User: The target is a phage tail assembly protein from Gammaproteobacteria, possibly just one domain of it.

Target sequence: MKKTSVTIKLEYPIEYGEETISEIVLKRPKGKHLRKLPAEMDMDDILLFAGELSDLTPAQIDELDAADITKIQEKISGFLERGQKTGKKPKG

Starting antibody Fv, numbered sequentially along each chain: VH: EVQLVQSGAEVKKPGASVKVSCKASGFTSKWYYFHWVRQRPGQGLEWIGWILEALGYSMFDPKFQGKARITVDASISTAYLELSRLRSDDTAVYYCSRLKQGYWGQGTLVTVSS VL: AVVMTQTPLSLPVTLGQPASISCKSSQSLVRSNGKTYLNWFQQRPGQSPKRLIYLVSNRASGVPDRFSGSGSGTDFTLKISRVEAEDLGVYYCWQYVGSPVTFGQGTKLEIK

This is the structural model for those sequences.
């Protein structure tokens, strides 16, 4: 069986209870995640989406540094860029 | 400067396909939607669908499912609307928009006539 | 799909007088975050639509204060306190609480 996830090292580890979280594991988005996307996204929607892919709680997500949120967003975008190759449009 | 610039007007025959482009400039995030909206002569606005630039995932009004295809090239921040099996009642101005942010392209007139 | 119903569809006005446009939705436009996803657009003849009001009552940048939006749940109103010639055109309400995104039919504001 093949796992499709990516580990992101946090630049700014977060404290949660007695634990320090220095990395997160992001799963590839599936149809169940994509169908839930709202008609427009704000930051709350982006954080909710990242939380569903990472299994972080809302409280843990709230502690992420903005720089690490940006890394997470970039990594999530990278998942689907590869998945689009078979339907890719010709270069303009 | 923030803007959406669309490709030029098209004249097509019934049964053909058309592809309209929309280039976004001046936006700092890929976590925005491109929306496609049409306006037939003398009529109101009809939503066709959106694509989320960051994910390349699109969604459509049911009446355009199977007729419209929306894609994005994130490397140049450009979205595309493709309509197939054109009919005369597809004659309209087609707009791209960042609806939430309030930016609209200039519109692309697609004329379908025999 | 959420049906958006505007009244009136045509609104003849005298310059300098107030105007009021109603928009009703078939479902609540409030999401669980407490925000109400109702916008108003203005479309002048021959131009692209322009955002006027967002989230019920917030004026977009550059929109004169004679425009105001109000309402809650399913009932919304756009008001112009004193109509000017530049206000003529078509006004649309629009919801984005979910997909599909839907628009009202439009209200044409025109000189009496």
């Amino acid at each position: 069986m093949k796992k499709t996830s990516v580990t992101i090292k946090l630049e700014y580890p977060i404290e949660y209870g007695e634990e320090t979280i220095s990395e997160i594991v992001l799963k590839r988005p599936k149809g169940k995640h994509l169908r839930k996307l709202p008609a427009e996204m704000d930051m709350d929607d982006i954080l909710l989406f990242a939380g569903e892919l990472s299994d972080l709680t809302p409280a843990q997500i709230d502690e992420l540094d903005a720089a690490d949120i940006t890394k997470i967003q970039e990594k999530i975008s990278g998942f689907l860029e590869r998945g689009q190759k078979t339907g890719k449009k010709p270069k303009g | 400067e923030v803007q959406l610039v669309q490709s030029g007007a098209e004249v097509k025959k019934p049964g053909a396909s058309v592809k309209v482009s929309c280039k976004a400039s001046g936006f700092t995030s890929k976590w925005y939607y491109f929306h496609w909206v049409r306006q037939r002569p003398g009529q109101g606005l009809e939503w066709i669908g959106w694509i989320l630039e960051a994910l390349g995932y699109s969604m459509f009004d049911p009446k355009f499912q199977g007729k419209a295809r929306i894609t994005v090239d994130a490397s140049i921040s450009t979205a595309y609307l493709e309509l197939s099996r054109l009919r005369s009642d597809d004659t309209a101005v087609y707009y791209c928009s960042r609806l939430k942010q309030g930016y609209w392209g200039q519109g692309t007139l697609v004329t379908v006539s025999s | 799909a959420v049906v958006m119903t505007q009244t009136p569809l045509s609104l003849p006005v005298t310059l300098g007088q107030p105007a009021s446009i109603s928009c009703k939705s078939s479902q609540s436009l409030v999401r669980s975050n407490g925000k109400t996803y109702l916008n108003w657009f203005q479309q002048r003849p021959g131009q692209s639509p322009k955002r006027l009001i967002y989230l019920v009552s917030n004026r977009a940048s550059g929109v004169p204060d004679r425009f105001s939006g109000s309402g809650s749940g399913t009932d919304f109103t756009l008001k112009i306190s004193r109509v000017e010639a530049e206000d003529l055109g078509v006004y649309y309400c629009w919801q984005y609480v979910g997909s599909p995104v839907t628009f009202g039919q439009g209200t044409k504001l025109e000189i009496k």

Every structure and outcome here is a computed prediction, and none rests on a binding measurement.

Light S99, in CDR-L3, only grazes target A39. What does S99→R do?

Expert: It is predicted to weaken binding. The variant cannot be placed reliably on the target, so its contacts are unknown. A long, charged arginine may be too much for a spot so near the target's loop.

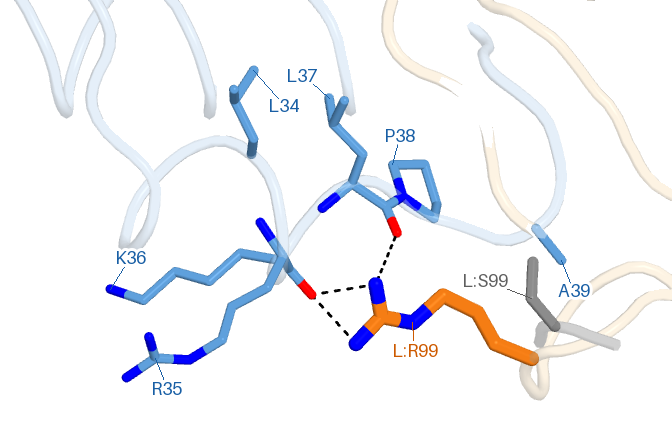
Light S99→R beside target residues L34 to A39, with the old side chain gray, the new one orange and the target blue. Each close-up shows one of several predicted models, with close polar atoms joined by dashes; only those that persist from model to model count as bonds in the text.

User: Heavy W31, in CDR-H1, rests against target M41, I46, F49, Q73 and I76. How does W31→I fare?

Expert: Predicted binding weakens, and no dependable pose emerges. Isoleucine is still hydrophobic, but it probably cannot span this largely nonpolar patch as the broad indole ring does.

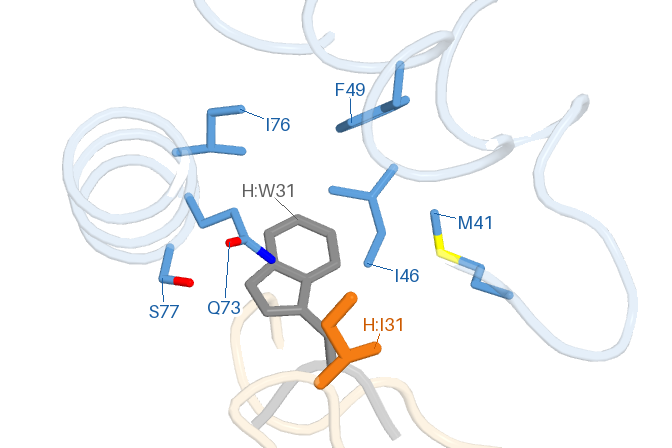
Heavy W31→I, with the variant laid onto the earlier pose, near target M41, I46, F49, Q73 and I76.

User: Light G98, in CDR-L3, brushes target A39. What about G98→A?

Expert: Predicted binding stays about the same, so the glycine remains. Alanine brushes A39 too, while heavy L52 gains contact with target L37 and heavy W50 loses A39. The extra methyl group seems to fit without adding anything.

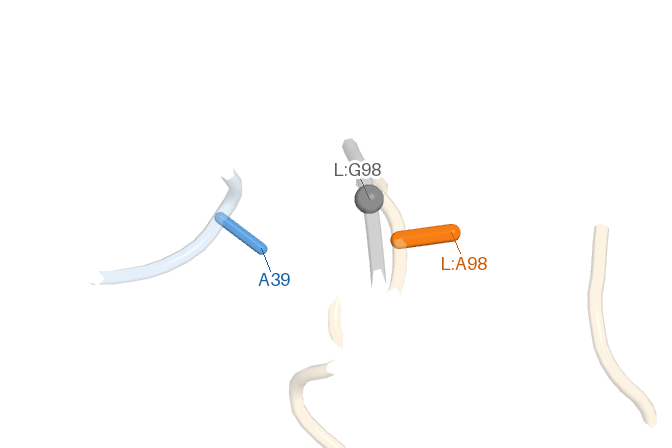
Light G98→A next to target A39.

User: Light Y96, also in CDR-L3, lies against target E40. What happens with Y96→T?

Expert: This change is predicted to strengthen binding, and the variant becomes the parent sequence. Threonine keeps the contact with E40 and adds a hydrogen bond to it. Light Y37 now touches E40 as well, and heavy K30 forms a salt bridge with target E81. Heavy H35 loses its hold on E40, and heavy W31 leaves target M41. The shorter side chain likely puts a hydroxyl where the glutamate can use it.

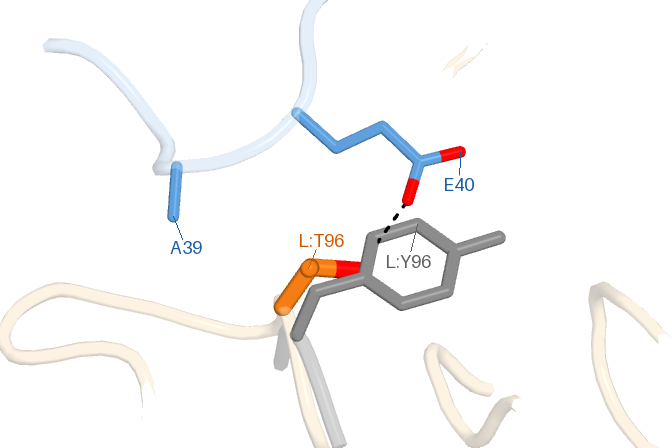
Light Y96→T with target A39 and E40.

User: In this parent, heavy W31 covers target I46, F49, Q73 and I76. What does W31→Q give?

Expert: Weaker binding is predicted. Glutamine makes no lasting contact and the binder shifts, bringing heavy Y32 to target I46 and heavy H35 to A39. Heavy L55 loses target F49, and light R31 loses a hydrogen bond to the E40 backbone. As neither isoleucine nor glutamine substitutes well, the large ring itself probably matters.

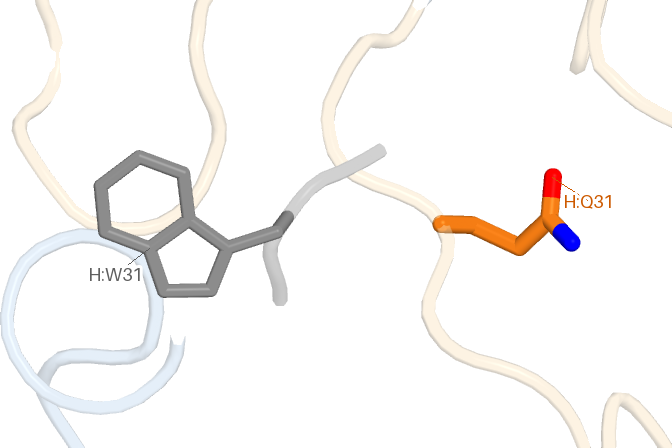
Heavy W31→Q, with the old binder laid onto the new pose and no target residue close enough to draw.

User: Heavy Y57, in CDR-H2, leans on target L34. How about Y57→L?

Expert: The prediction is much weaker binding, with no trustworthy pose. Leucine against leucine is reasonable chemistry, so the loss may reflect the reach and flat shape of the tyrosine.

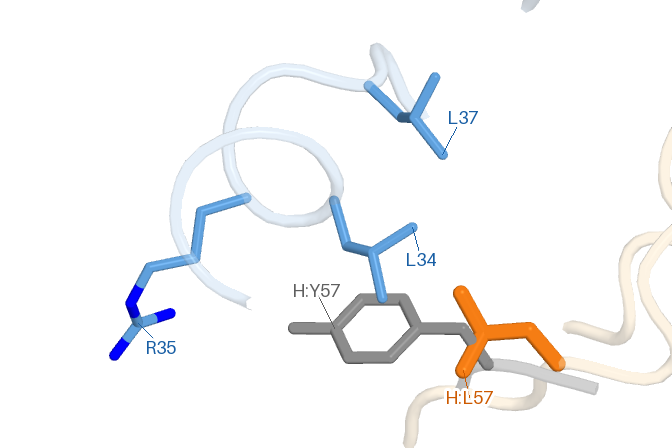
Heavy Y57→L near target L34, R35 and L37.

User: Back at light G98, with its faint touch on target A39, what does G98→N do?

Expert: It leaves predicted binding essentially unchanged and is not kept. Asparagine only skims A39, and the salt bridge between heavy K30 and target E81 disappears. The amide apparently finds no useful partner.

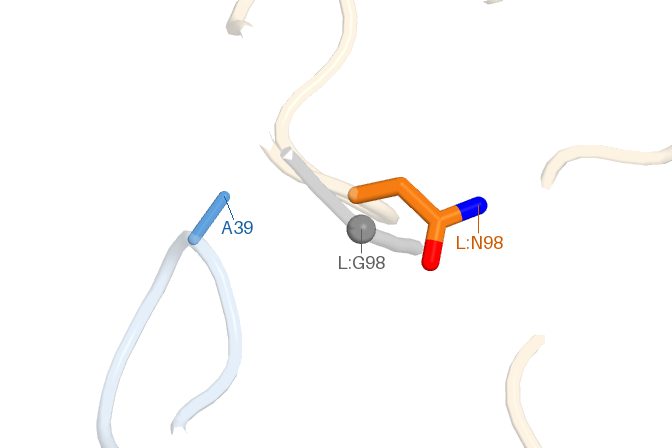
Light G98→N beside target A39.

User: And heavy Y57→V, again replacing the ring that meets target L34?

Expert: Valine is predicted to weaken binding. It still touches L34, but the binder moves. The heavy A54 backbone gains a hydrogen bond to target S77, while heavy K30 loses target E81 and light R31 loses the E40 backbone. The tyrosine may help set the binder's orientation, although the contacts do not explain why leucine costs more than valine.

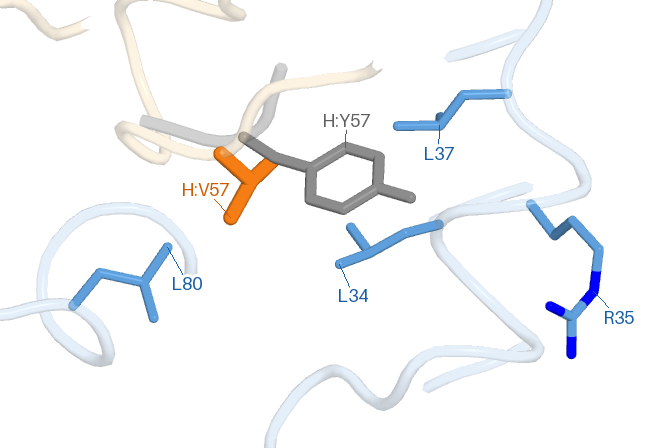
Heavy Y57→V with target L34, R35, L37 and L80.

User: Heavy Y33, in CDR-H1, hydrogen-bonds to the backbone of target P38 and contacts P38, A39 and M41. What is the effect of Y33→F?

Expert: Modelled binding weakens, and the variant's placement is uncertain. Phenylalanine lacks only the hydroxyl, which suggests that the hydrogen bond to P38 matters and a ring alone is not enough.

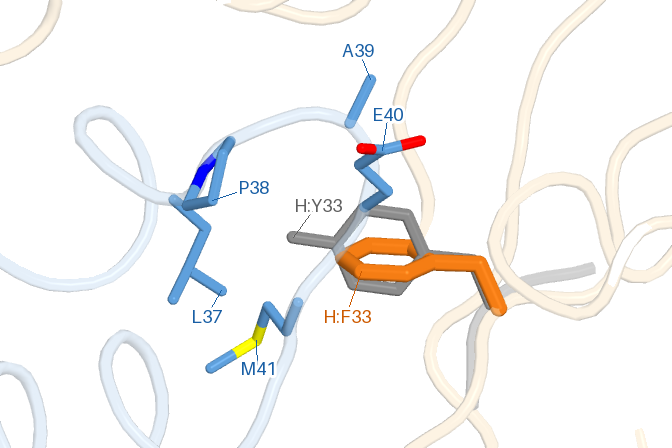
Heavy Y33→F along the target loop from L37 to M41.

User: Its neighbor, heavy Y32, has no consistent contact with the target. What comes of Y32→Q?

Expert: Binding is predicted to strengthen, so this is the new parent sequence. The glutamine has no consistent contact either, and heavy K30 loses its salt bridge to target E81. The contacts do not explain the gain, which might come from a subtle effect on CDR-H1.

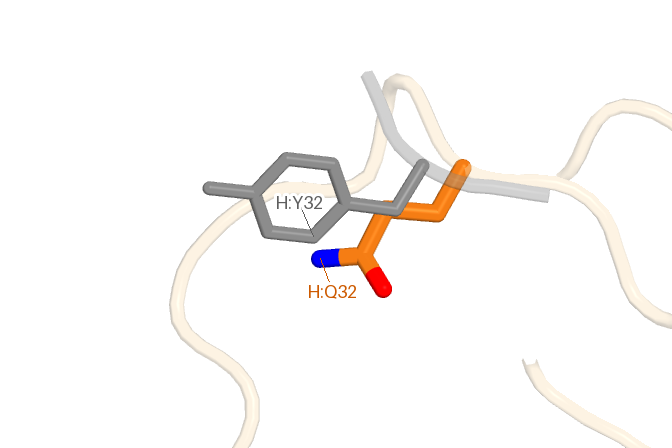
Heavy Y32→Q, with no target residue near enough to be shown.

User: Heavy Y33 now lies along target P38, A39, E40 and M41, still bonded to the P38 backbone. What about Y33→R?

Expert: That is predicted to weaken binding greatly, and no credible pose is found. Arginine can donate hydrogen bonds and might seem suited to E40, but its length and charge probably fit poorly against this loop.

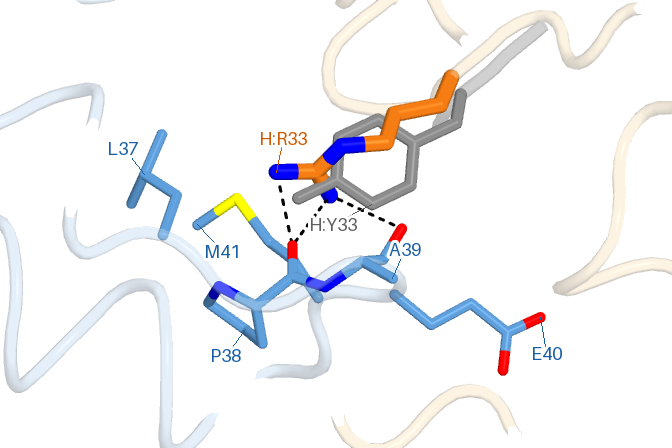
Heavy Y33→R near target L37, P38, A39, E40 and M41.

User: Light P100, in CDR-L3, does not regularly touch the target. How does P100→L turn out?

Expert: Stronger binding is predicted, and the change joins the parent sequence. Leucine itself just grazes target A39. Elsewhere, heavy W31 hydrogen-bonds to target S77, light Y37 hydrogen-bonds to D42, and heavy W50 meets A39. Contacts lapse between heavy W31 and target I46, heavy Y33 and P38, and heavy K100 and M41. Removing the rigid proline may let CDR-L3 and its surroundings settle differently.

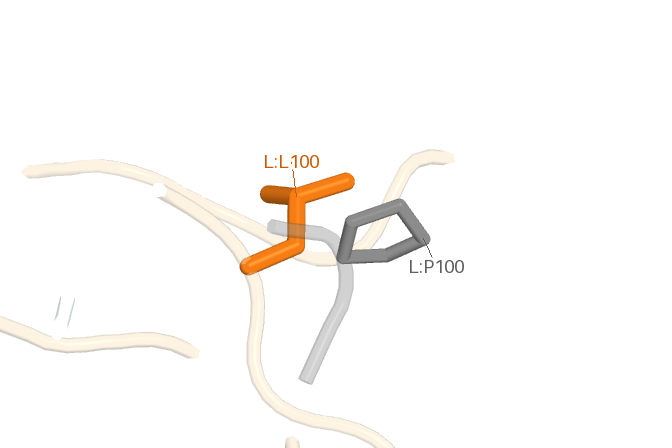
Light P100→L, with no target residue within drawing distance.

User: Heavy L55, in CDR-H2, nestles against target F49, I76 and L80. What does L55→R do?

Expert: Predicted binding becomes far weaker. The binder shifts, and arginine keeps L80 and hydrogen-bonds to the target F79 backbone and, through its own backbone, to Q84. However, it leaves F49 and I76 and approaches the positive target R28. Heavy W31 trades target Q73 for I46 and L80. Lost hydrophobic contact and charge repulsion likely outweigh the new bonds.

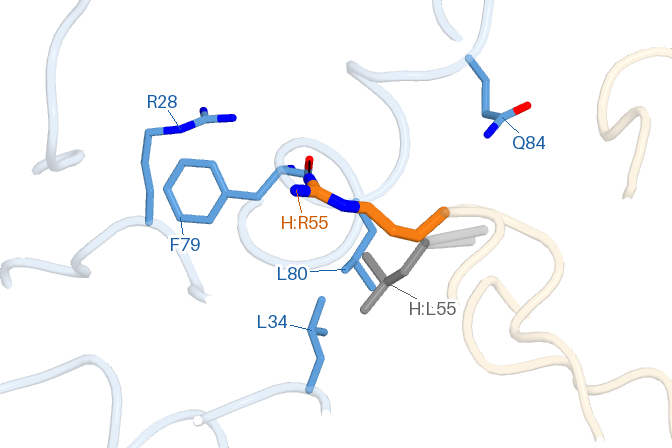
Heavy L55→R, with the old binder laid onto the new pose, near target R28, F79, L80 and Q84.

User: What about the opposite charge, heavy L55→E, in place of the leucine touching target F49, I76 and L80?

Expert: This too is predicted to weaken binding sharply. Glutamate hydrogen-bonds to target S77 and touches L80, which heavy W31 also reaches, but the glutamate misses F49 and I76. Since both charges cost so much, giving up leucine's nonpolar fit is the likely common cause.

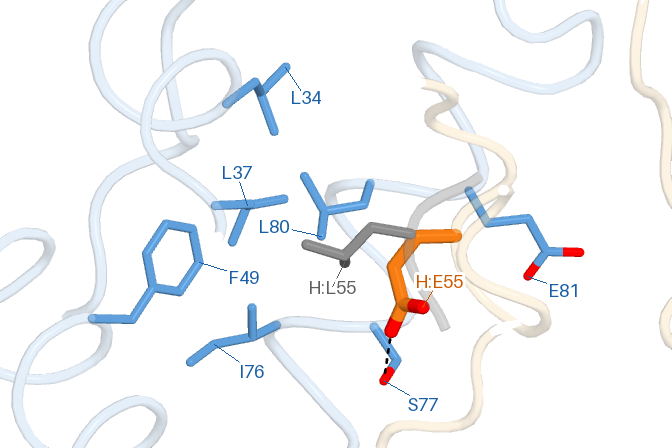
Heavy L55→E among target F49, I76, S77 and L80.

User: Light T96 touches target A39 and E40 and hydrogen-bonds to E40. What happens on reverting it, T96→Y?

Expert: The reversal is predicted to weaken binding, so threonine stays. Tyrosine touches E40 without the hydrogen bond and loses A39. Heavy H35 regains its bond to E40 and heavy Y33 returns to target P38, while light Y37 leaves E40. The arrangement around a small hydroxyl side chain seems preferable in this background too.

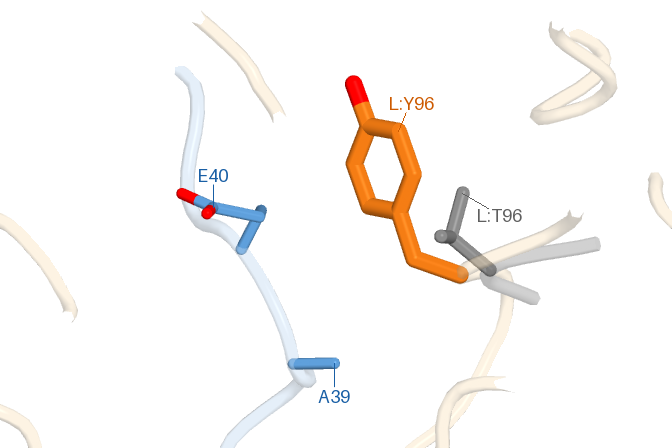
Light T96→Y beside target A39 and E40.

User: Light S99 now hydrogen-bonds to the backbone of target R35 and L37. What does S99→A do?

Expert: There is no appreciable change in predicted binding, and serine is retained. Alanine loses those bonds and only brushes target L37, P38 and A39. Taken with the arginine variant, this suggests that small size counts for more here than the hydroxyl.

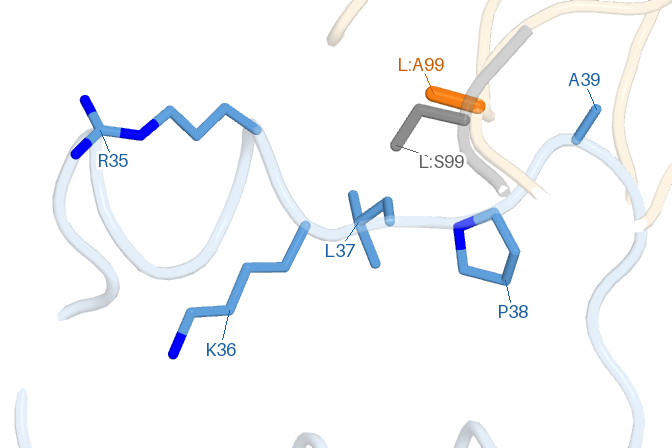
Light S99→A alongside target R35 to A39.

User: Heavy Y33 currently contacts target A39 and M41 and bonds to the P38 backbone. How does Y33→Q fare?

Expert: It is predicted to strengthen binding and enters the parent sequence. Glutamine keeps the P38 hydrogen bond and the A39 contact but releases M41. Heavy K100 now reaches target M41 and D42, and heavy W31 regains I46 while losing its bond to S77. Light Y37 loses contact with E40. Alongside phenylalanine and arginine, this points to a need for an uncharged hydrogen-bond donor, with the ring dispensable.

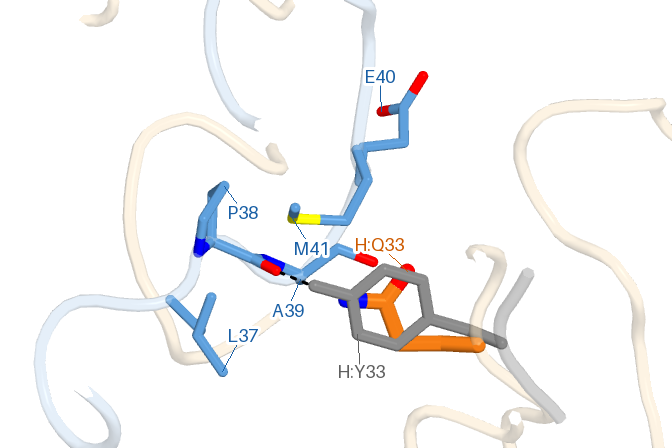
Heavy Y33→Q against the target loop from L37 to M41.

User: Light S32, in CDR-L1, makes glancing contact with target L48. What about S32→I?

Expert: Predicted binding holds about level, and the change is not adopted. Isoleucine meets L48 just as lightly, so the position is probably too peripheral for extra hydrophobic bulk to help.

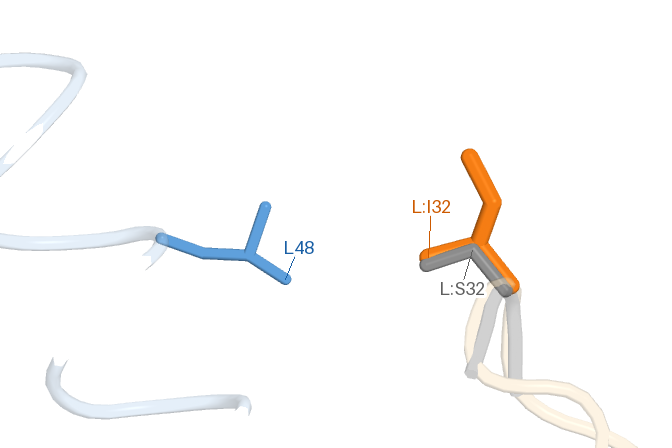
Light S32→I near target L48.

User: Which design comes out best overall, and what does this target want from a binder?

Expert: The best carries heavy Y32→Q/Y33→Q and light Y96→T/P100→L. It is predicted to bind far more strongly than the start, with moderate confidence in the modelled interface.

Its sequence: VH: EVQLVQSGAEVKKPGASVKVSCKASGFTSKWQQFHWVRQRPGQGLEWIGWILEALGYSMFDPKFQGKARITVDASISTAYLELSRLRSDDTAVYYCSRLKQGYWGQGTLVTVSS VL: AVVMTQTPLSLPVTLGQPASISCKSSQSLVRSNGKTYLNWFQQRPGQSPKRLIYLVSNRASGVPDRFSGSGSGTDFTLKISRVEAEDLGVYYCWQTVGSLVTFGQGTKLEIK

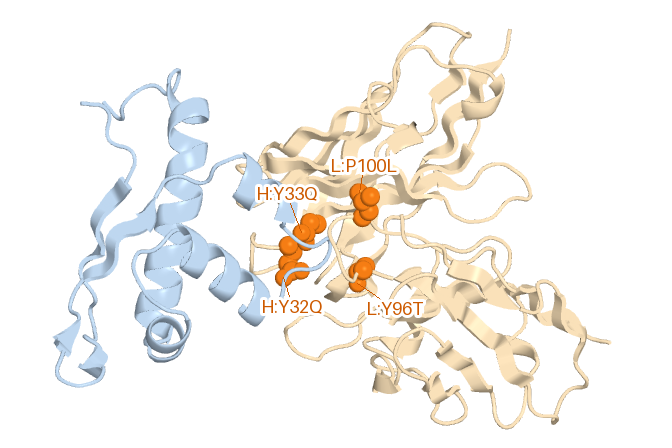
The whole final complex, with the target pale blue, the binder pale orange and side chains that differ from the start as orange spheres.

On the target's hydrophobic surface, the predictions favor large nonpolar side chains: heavy W31 over target M41, I46, F49 and I76, heavy L55 against F49, I76 and L80, and the ring of heavy Y57 on L34.

Along the target loop from L37 to D42, they favor compact, uncharged hydrogen-bond donors, with heavy Q33 bonding to the P38 backbone and light T96 to E40. Light 99 does best small, and light 98 tolerates glycine, alanine or asparagine. Heavy Q32, which bonds to the target M41 backbone in the final model, and light L100 are also favored, perhaps indirectly. Light R31 and K35 pair with the acidic target D45, D42 and D44, though no variant tests them.

The predictions argue against shrinking heavy W31 or Y57, placing either charge at heavy 55, removing the donor at heavy 33, restoring tyrosine at light 96, and putting arginine at heavy 33 or light 99.